The target was acylphosphatase from Actinomycetes, with this sequence: MTHPDHDAPYNGAPHPAGQAPAGQAAVRLTAWVHGHVQGVGFRWATRSTALSLGLVGFASNYPDGRVLVVAEGPADSTRALAAWLRGGSTPGRVDTVVDAVGRPRGGYHDFEIR

The starting minibinder had this sequence: MSEAKKVELRAKLRAAFRAWSERLYSDDSLSDREFDTRFYRAMEKYARVYVAIQNAAADSDTDDEKYFNFD

In silico complex, binder last:
Amino acid sequence: MTHPDHDAPYNGAPHPAGQAPAGQAAVRLTAWVHGHVQGVGFRWATRSTALSLGLVGFASNYPDGRVLVVAEGPADSTRALAAWLRGGSTPGRVDTVVDAVGRPRGGYHDFEIR
Amino acid sequence: MSEAKKVELRAKLRAAFRAWSERLYSDDSLSDREFDTRFYRAMEKYARVYVAIQNAAADSDTDDEKYFNFD
């Protein structure tokens, strides 16, 4: 069984100089993604994009065909993820994204597929 | 409904959800499980109402602000 656990938590922005937070307040993005987004690698692509932006959280399939995306980190990074969900090179087809930005809750150390 | 009205209603919906979530975050009596249950139920409603406004003429009564209550 080849089971490399997730790599050590991504410990900084994609282009880190010292890993110290930049002082930008963290936010929580919660997004419902509607479309043909299950069974096409969408959650994995979302994880890859989120980690490259320094975000932690999860992406979860729902029985009605939607994907729930929760991401916490710098406000600029969450805006970039939201833009990618709407118009990036996503697997499948994204029809509508409904999102909200609010205060972070914490407790995430990776970006999980659920 | 007009596109201007859709923009207005979605802004009001977003503001209502934000105000509701601030109250939820301020409730120190909630366990993590209780918080998550309420938050994701409300987010589900928020998403449903948002899409109904976006699709407007289809099948929506969402111009009625009573749907902006997340309790």
């Amino acid at each position: 069984m080849t089971h490399p656990d997730h790599d050590a938590p991504y410990n900084g922005a994609p282009h880190p100089a010292g890993q110290a937070p930049a002082g930008q307040a963290a936010v929580r993005l919660t997004a419902w993604v509607h479309g043909h987004v299950q069974g096409v690698g969408f959650r994995w692509a979302t994880r890859s994009t989120a980690l490259s932006l320094g975000l932690v959280g999860f992406a979860s399939n729902y029985p009605d065909g939607r994907v729930l995306v929760v991401a916490e980190g710098p406000a600029d990074s969450t805006r970039a993820l939201a833009a990618w969900l709407r118009g990036g090179s996503t697997p499948g087809r994204v029809d509508t994204v409904v999102d909200a930005v609010g205060r972070p809750r914490g407790g995430y150390h990776d970006f999980e597929i659920r | 409904m007009s596109e201007a009205k859709k923009v207005e209603l979605r802004a009001k919906l977003r503001a209502a959800f934000r105000a509701w979530s601030e109250r939820l975050y301020s409730d120190d009596s909630l366990s993590d499980r209780e918080f998550d249950t309420r938050f994701y139920r409300a987010m589900e409603k928020y998403a449903r109402v948002y899409v109904a406004i976006q699709n407007a003429a289809a099948d929506s009564d969402t111009d009625d602000e009573k749907y902006f209550n997340f309790d």

All structures and outcomes described here were computed with a structural model, and remain plausible predictions rather than measurements.

Step 1 paired R14H with Y50L, and the predicted verdict was a loss. The binder's Arg14 had formed a salt bridge with target Asp99 and hydrogen-bonded to its backbone, while Tyr50 had rested against target Val98. The variant could not be placed reliably on the target. Shorter, mostly neutral histidine would struggle to replace arginine, but either substitution could have been responsible, and neither was kept.

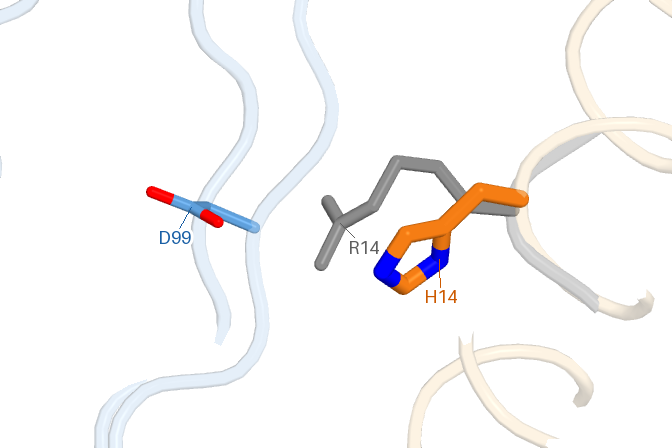
R14H near target Asp99, with the variant laid onto the parent's pose, the old side chain in gray, the new one in orange and the target in blue. Each close-up shows one of several predicted models, with close polar atoms joined by dashes; the text follows the consensus of the predictions, so the two can differ.

In step 2, S26N made for essentially unchanged predicted binding. Ser26, in the binder's first helix, had no steady partner, and asparagine only grazed target Arg103. The backbone of binder Tyr25 gained a hydrogen bond to that arginine without evident benefit, so the parent sequence stayed as it was.

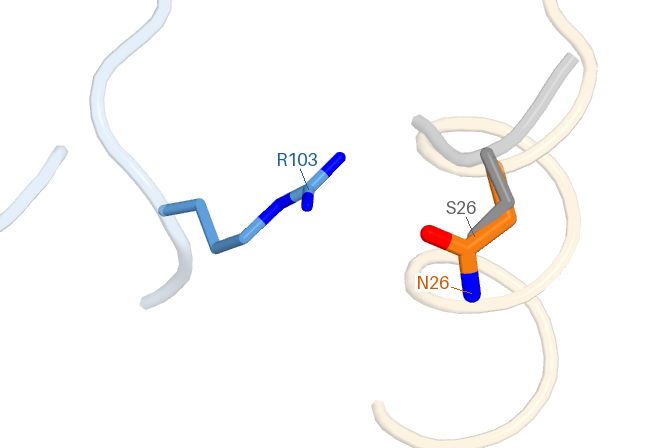
S26N beside target Arg103.

Carrying E44D in step 3, the binder was predicted to interact far more strongly than the parent sequence did. Glu44, in the second helix, had formed a salt bridge with target Arg66 but also lay near the negative charge of target Asp64. Aspartate, one carbon shorter, kept the bridge without that close approach. Binder Arg48 also gained a salt bridge to target Asp64, although it came near the positive Arg66. Better charge pairing probably explained the gain, and E44D was carried forward.

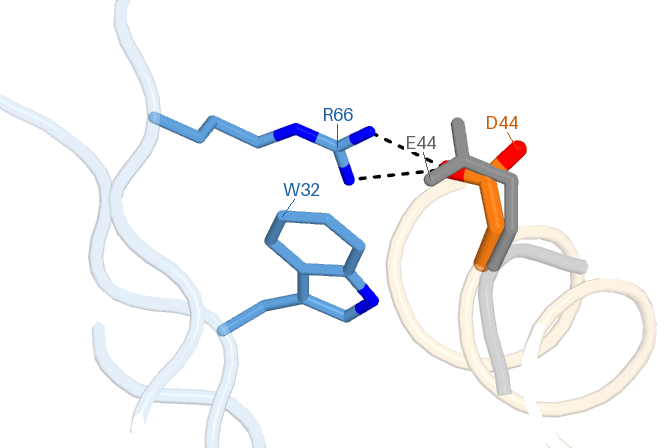
E44D with target Trp32 and Arg66.

Taken together, F39Y and Y50S in step 4 appeared to strongly disfavor modelled binding. In the parent sequence, Phe39 had lain against target Thr30, and Tyr50 against target Thr96 and Val98. No dependable pose emerged for the variant, which was dropped. Serine is too small to cover a strand surface as tyrosine does, although this pair alone could not assign the blame.

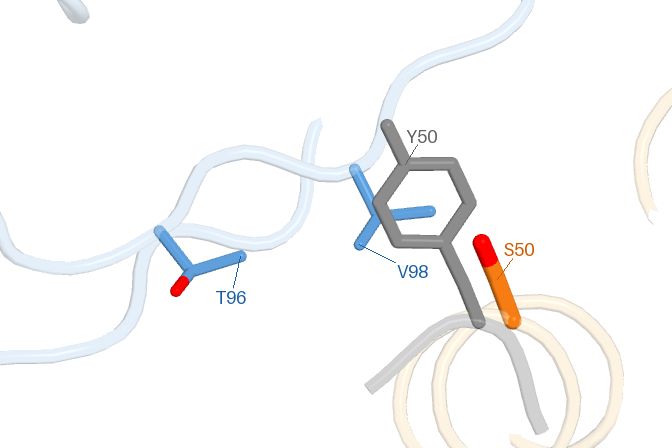
Y50S with target Thr96 and Val98.

Step 5 combined M43R and Q54M, and the computed verdict was a large loss. Binder Met43 had nestled among target Thr30, Trp32, Asp99 and Ala100, while Gln54 had hydrogen-bonded to target Thr96. With no reliable pose to inspect, one could only infer that burying arginine's charge, losing glutamine's hydrogen bond, or both had been costly. Neither substitution was retained.

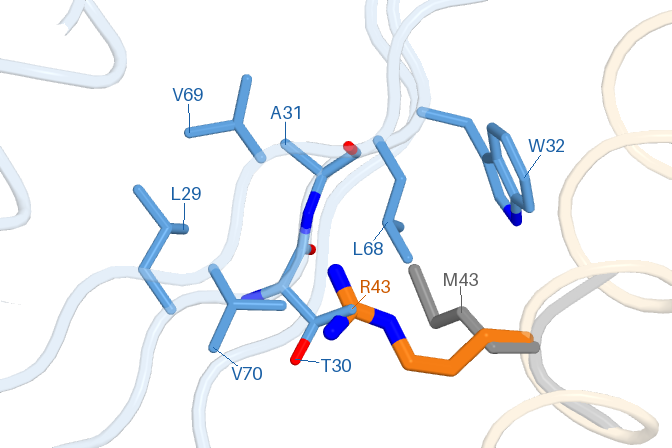
M43R laid onto the parent's pose, among target residues including Thr30, Trp32, Leu68 and Val70.

In step 6, R18N with F39Y made for a binder of about the same predicted strength. Neither residue at binder position 18 held a steady contact, and Tyr39 leaned on target Thr30 as phenylalanine had. Elsewhere, binder Asp36 gained a salt bridge to target Arg28, and Asp44 met target Trp32. The pair was not kept, but the apparent tolerance of F39Y pointed to Y50S as the likelier problem in step 4.

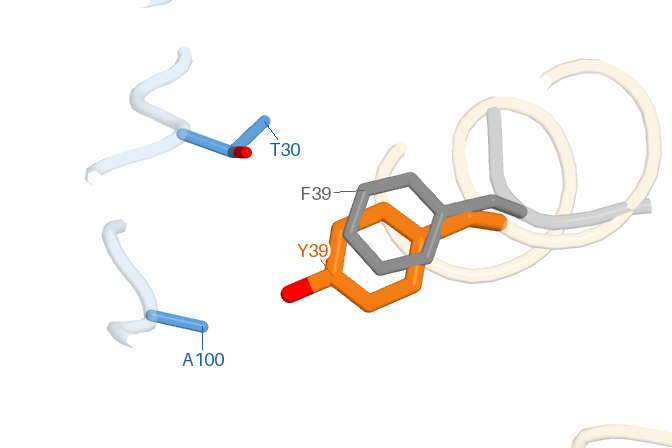
F39Y with target Thr30 and Ala100.

With A47L and R48D in step 7, the modelled interaction was far weaker than that of the parent sequence. Binder Ala47 had fitted against target Trp32 and Val98, and Arg48 had paired with target Asp64. Leucine may have crowded a tight spot, while aspartate would have turned an attraction into a repulsion. The variant gave no trustworthy pose to check either idea and was discarded.

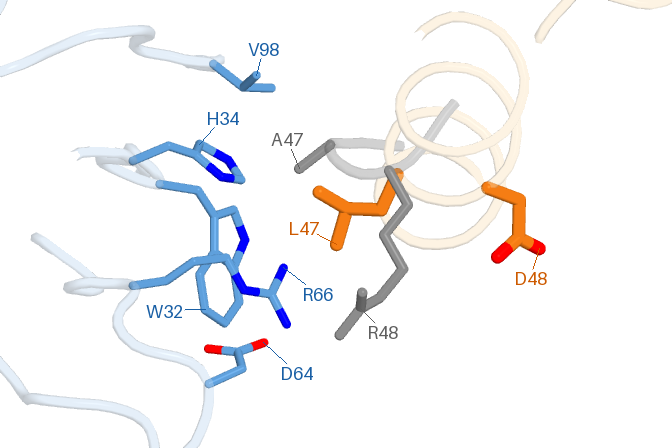
A47L and R48D with target Trp32, His34, Asp64, Arg66 and Val98.

On its own, V51K in step 8 appeared to weaken predicted binding sharply. Binder Val51 had sat against target His34, and the lysine variant found no convincing placement. A long, charged side chain presumably suited this strand surface less well than a compact, nonpolar one. Valine stayed.

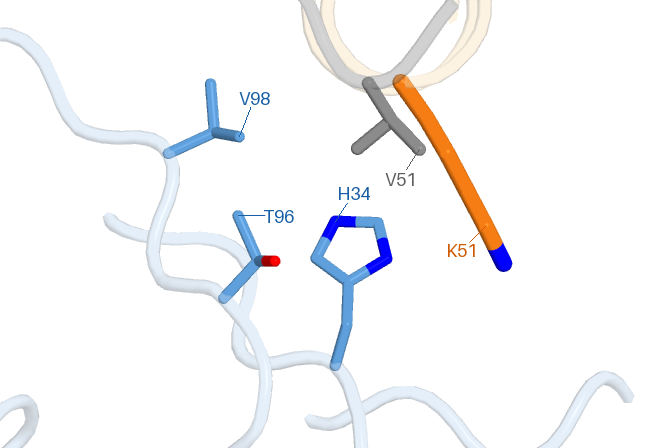
V51K with target His34, Thr96 and Val98.

For M43L and Y46G in step 9, the predicted verdict was a heavy loss. Binder Met43 had occupied the patch around target Thr30 and Trp32, and Tyr46 had covered target Val98. The variant's pose was uncertain. Branched leucine might fit less well than flexible methionine, and glycine both removes the ring and tends to destabilize helices. The effects could not be separated, and both substitutions were left behind.

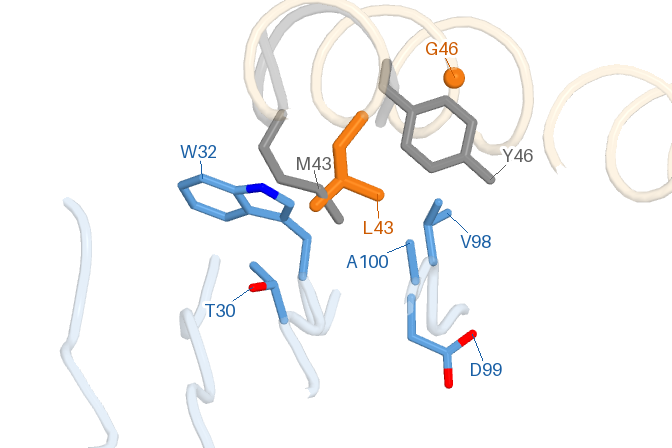
M43L and Y46G with target Thr30, Trp32, Val98, Asp99 and Ala100.

In step 10, S26D and Y40F made for a better predicted binder. Where Ser26 had only brushed target Arg103, aspartate formed a salt bridge, which the neutral asparagine of step 2 could not do. Binder Tyr40 had hydrogen-bonded to target Arg28 and touched Leu68. Without the hydroxyl, Phe40 settled against the target's hydrophobic Phe58, Leu68 and Val70. Binder Phe39 also reached target Arg28, and the backbones of Glu22 and Met43 gained hydrogen bonds to target Arg103 and Trp32, respectively. Either substitution could have supplied the benefit, and both entered the parent sequence.

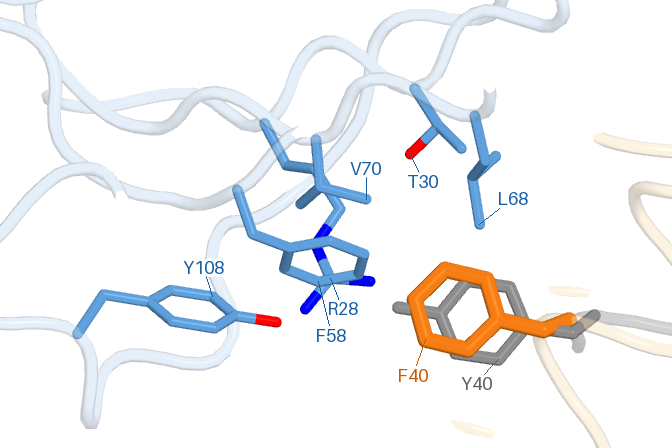
Y40F among target residues including Arg28, Phe58, Leu68 and Val70.

Carrying E22W and Y46W in step 11, the binder was expected to hold the target far more weakly than the parent sequence did. Trp22 lost the salt bridge and backbone hydrogen bond that glutamate had made with target Arg103. Trp46 spread over target Val98, Asp99 and Ala100 but lacked tyrosine's hydrogen bond to the Asp99 backbone. Despite some new contacts elsewhere, binder Phe17, Tyr25 and Asp26 lost their links to target Ala100, Arg105 and Arg103, respectively. The bulky rings may have displaced the first helix, and neither was adopted.

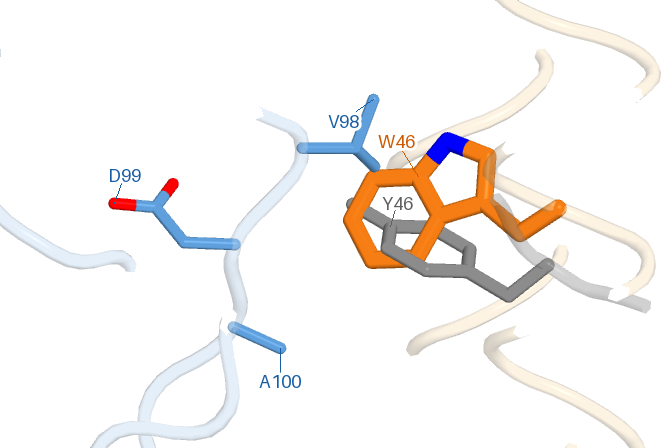
Y46W with target Val98, Asp99 and Ala100.

As a pair, D26Q and Y50L in step 12 appeared highly unfavorable to computed binding. Neutral Gln26 gave up the salt bridge to target Arg103, while Leu50 still touched target Val98. Among other shifts, binder Phe17 left target Ala100 and Phe39 left target Arg28. The missing charge was a plausible cause, but Y50L had also been part of the loss in step 1 and could not be excused. The parent sequence stood.

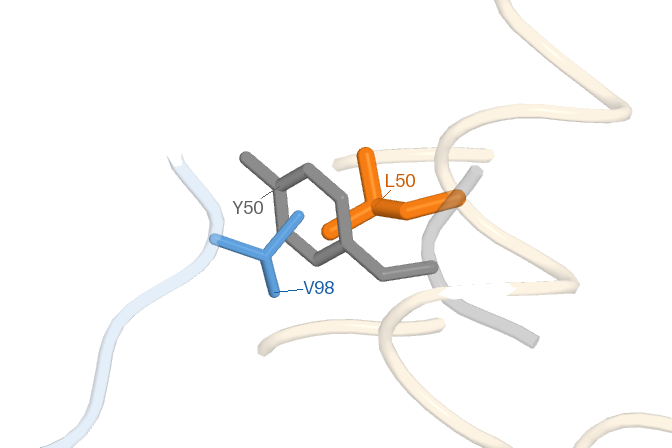
Y50L beside target Val98.

Step 13 introduced V49I, and the predicted verdict was neutral. Neither valine nor isoleucine at this position in the binder's second helix made steady contact with the target, which probably explained why the extra carbon mattered so little. It was not carried forward.

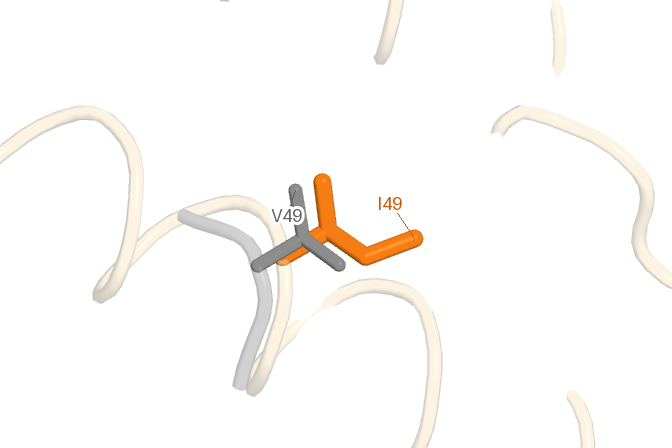
V49I, with no target residue close enough to be drawn.

In step 14, E22D and D64F made for stronger predicted binding. The shorter Asp22 only skimmed target Arg103, giving up glutamate's salt bridge and backbone hydrogen bond. The binder's own Asp64, a loop residue distinct from target Asp64, had no steady target contact, and neither did its replacement. Binder Val51 also lost touch with target His34. These contacts did not explain the improvement, but both substitutions joined the parent sequence.

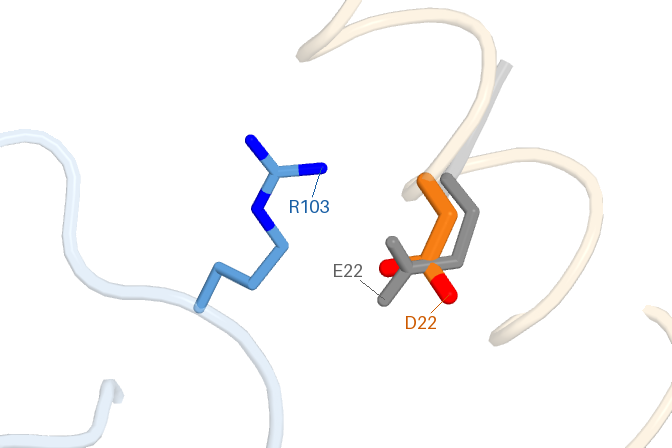
E22D beside target Arg103.

With F39Q in step 15, the modelled interaction was weaker than that of the parent sequence. Binder Phe39 had lain across target Arg28 and Thr30, whereas glutamine offered a hydrogen bond to Arg28. Amid other rearrangements, binder Tyr25 slipped off target Pro104 and Arg105, and Tyr46 lost its bond to the backbone of target Asp99. Since tyrosine had been tolerated at position 39, an aromatic ring seemed to be the useful feature. Phenylalanine remained.

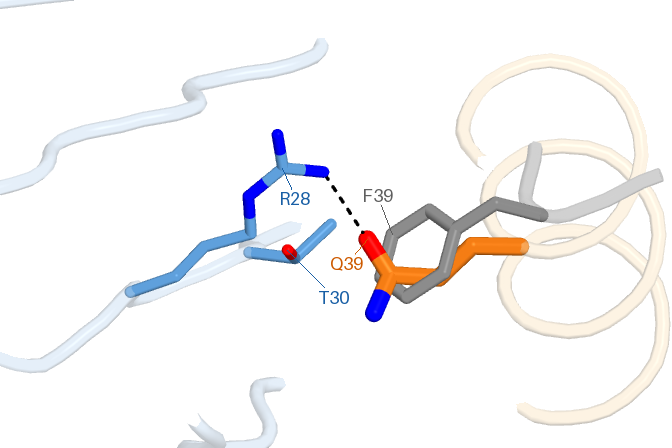
F39Q with target Arg28 and Thr30.

Taken alone, F35A in step 16 appeared neutral for predicted binding. Alanine lost the ring's contact with target Arg105, and binder Tyr25 let go of target Arg103 and Pro104. In possible compensation, binder Asp36 formed salt bridges with target Arg28 and Arg105, and Asp32 pressed against the latter. The substitution was not kept.

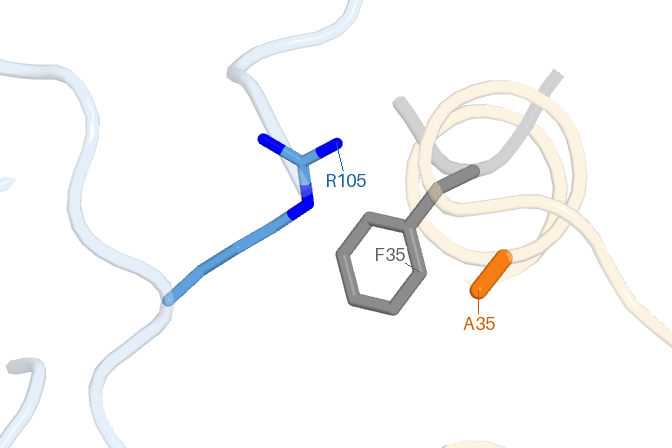
F35A beside target Arg105.

The best design overall came from step 14 and carried E22D, S26D, Y40F, E44D and D64F. It had a confidently modelled interface and was predicted to bind far better than the start. Its sequence was: MSEAKKVELRAKLRAAFRAWSDRLYDDDSLSDREFDTRFFRAMDKYARVYVAIQNAAADSDTDFEKYFNFD

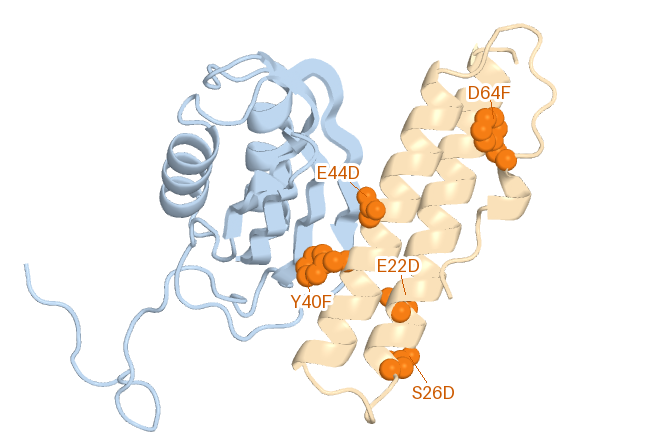
The whole final complex, with the target in pale blue, the binder in pale orange and the side chains that differ from the start as orange spheres.

Overall, the predictions favored a binder that laid nonpolar side chains across the target's strands: Phe40 on target Phe58, Leu68 and Val70, an aromatic residue at 39 over Arg28 and Thr30, flexible Met43 and small Ala47 against Trp32, and Tyr46 and Tyr50 over Val98. Most of these positions were changed only in pairs, so their individual importance remained an inference. Around that core, the predictions favored complementary charges, with a short acid at binder position 44 facing target Arg66, Arg48 facing target Asp64, and Asp26 and Asp32 facing target Arg103 and Arg105, on the loop that binder Tyr25 also held.

Binder positions 35 and 49 tolerated the substitutions tried. The predictions argued against a polar replacement for the ring at 39 and against lysine at 51. With less certainty about the individual cause, they also disfavored variants that put a charge at 43, added bulk at 47, removed the charge pairing at 26 or 48, or replaced the tyrosines at 46 and 50.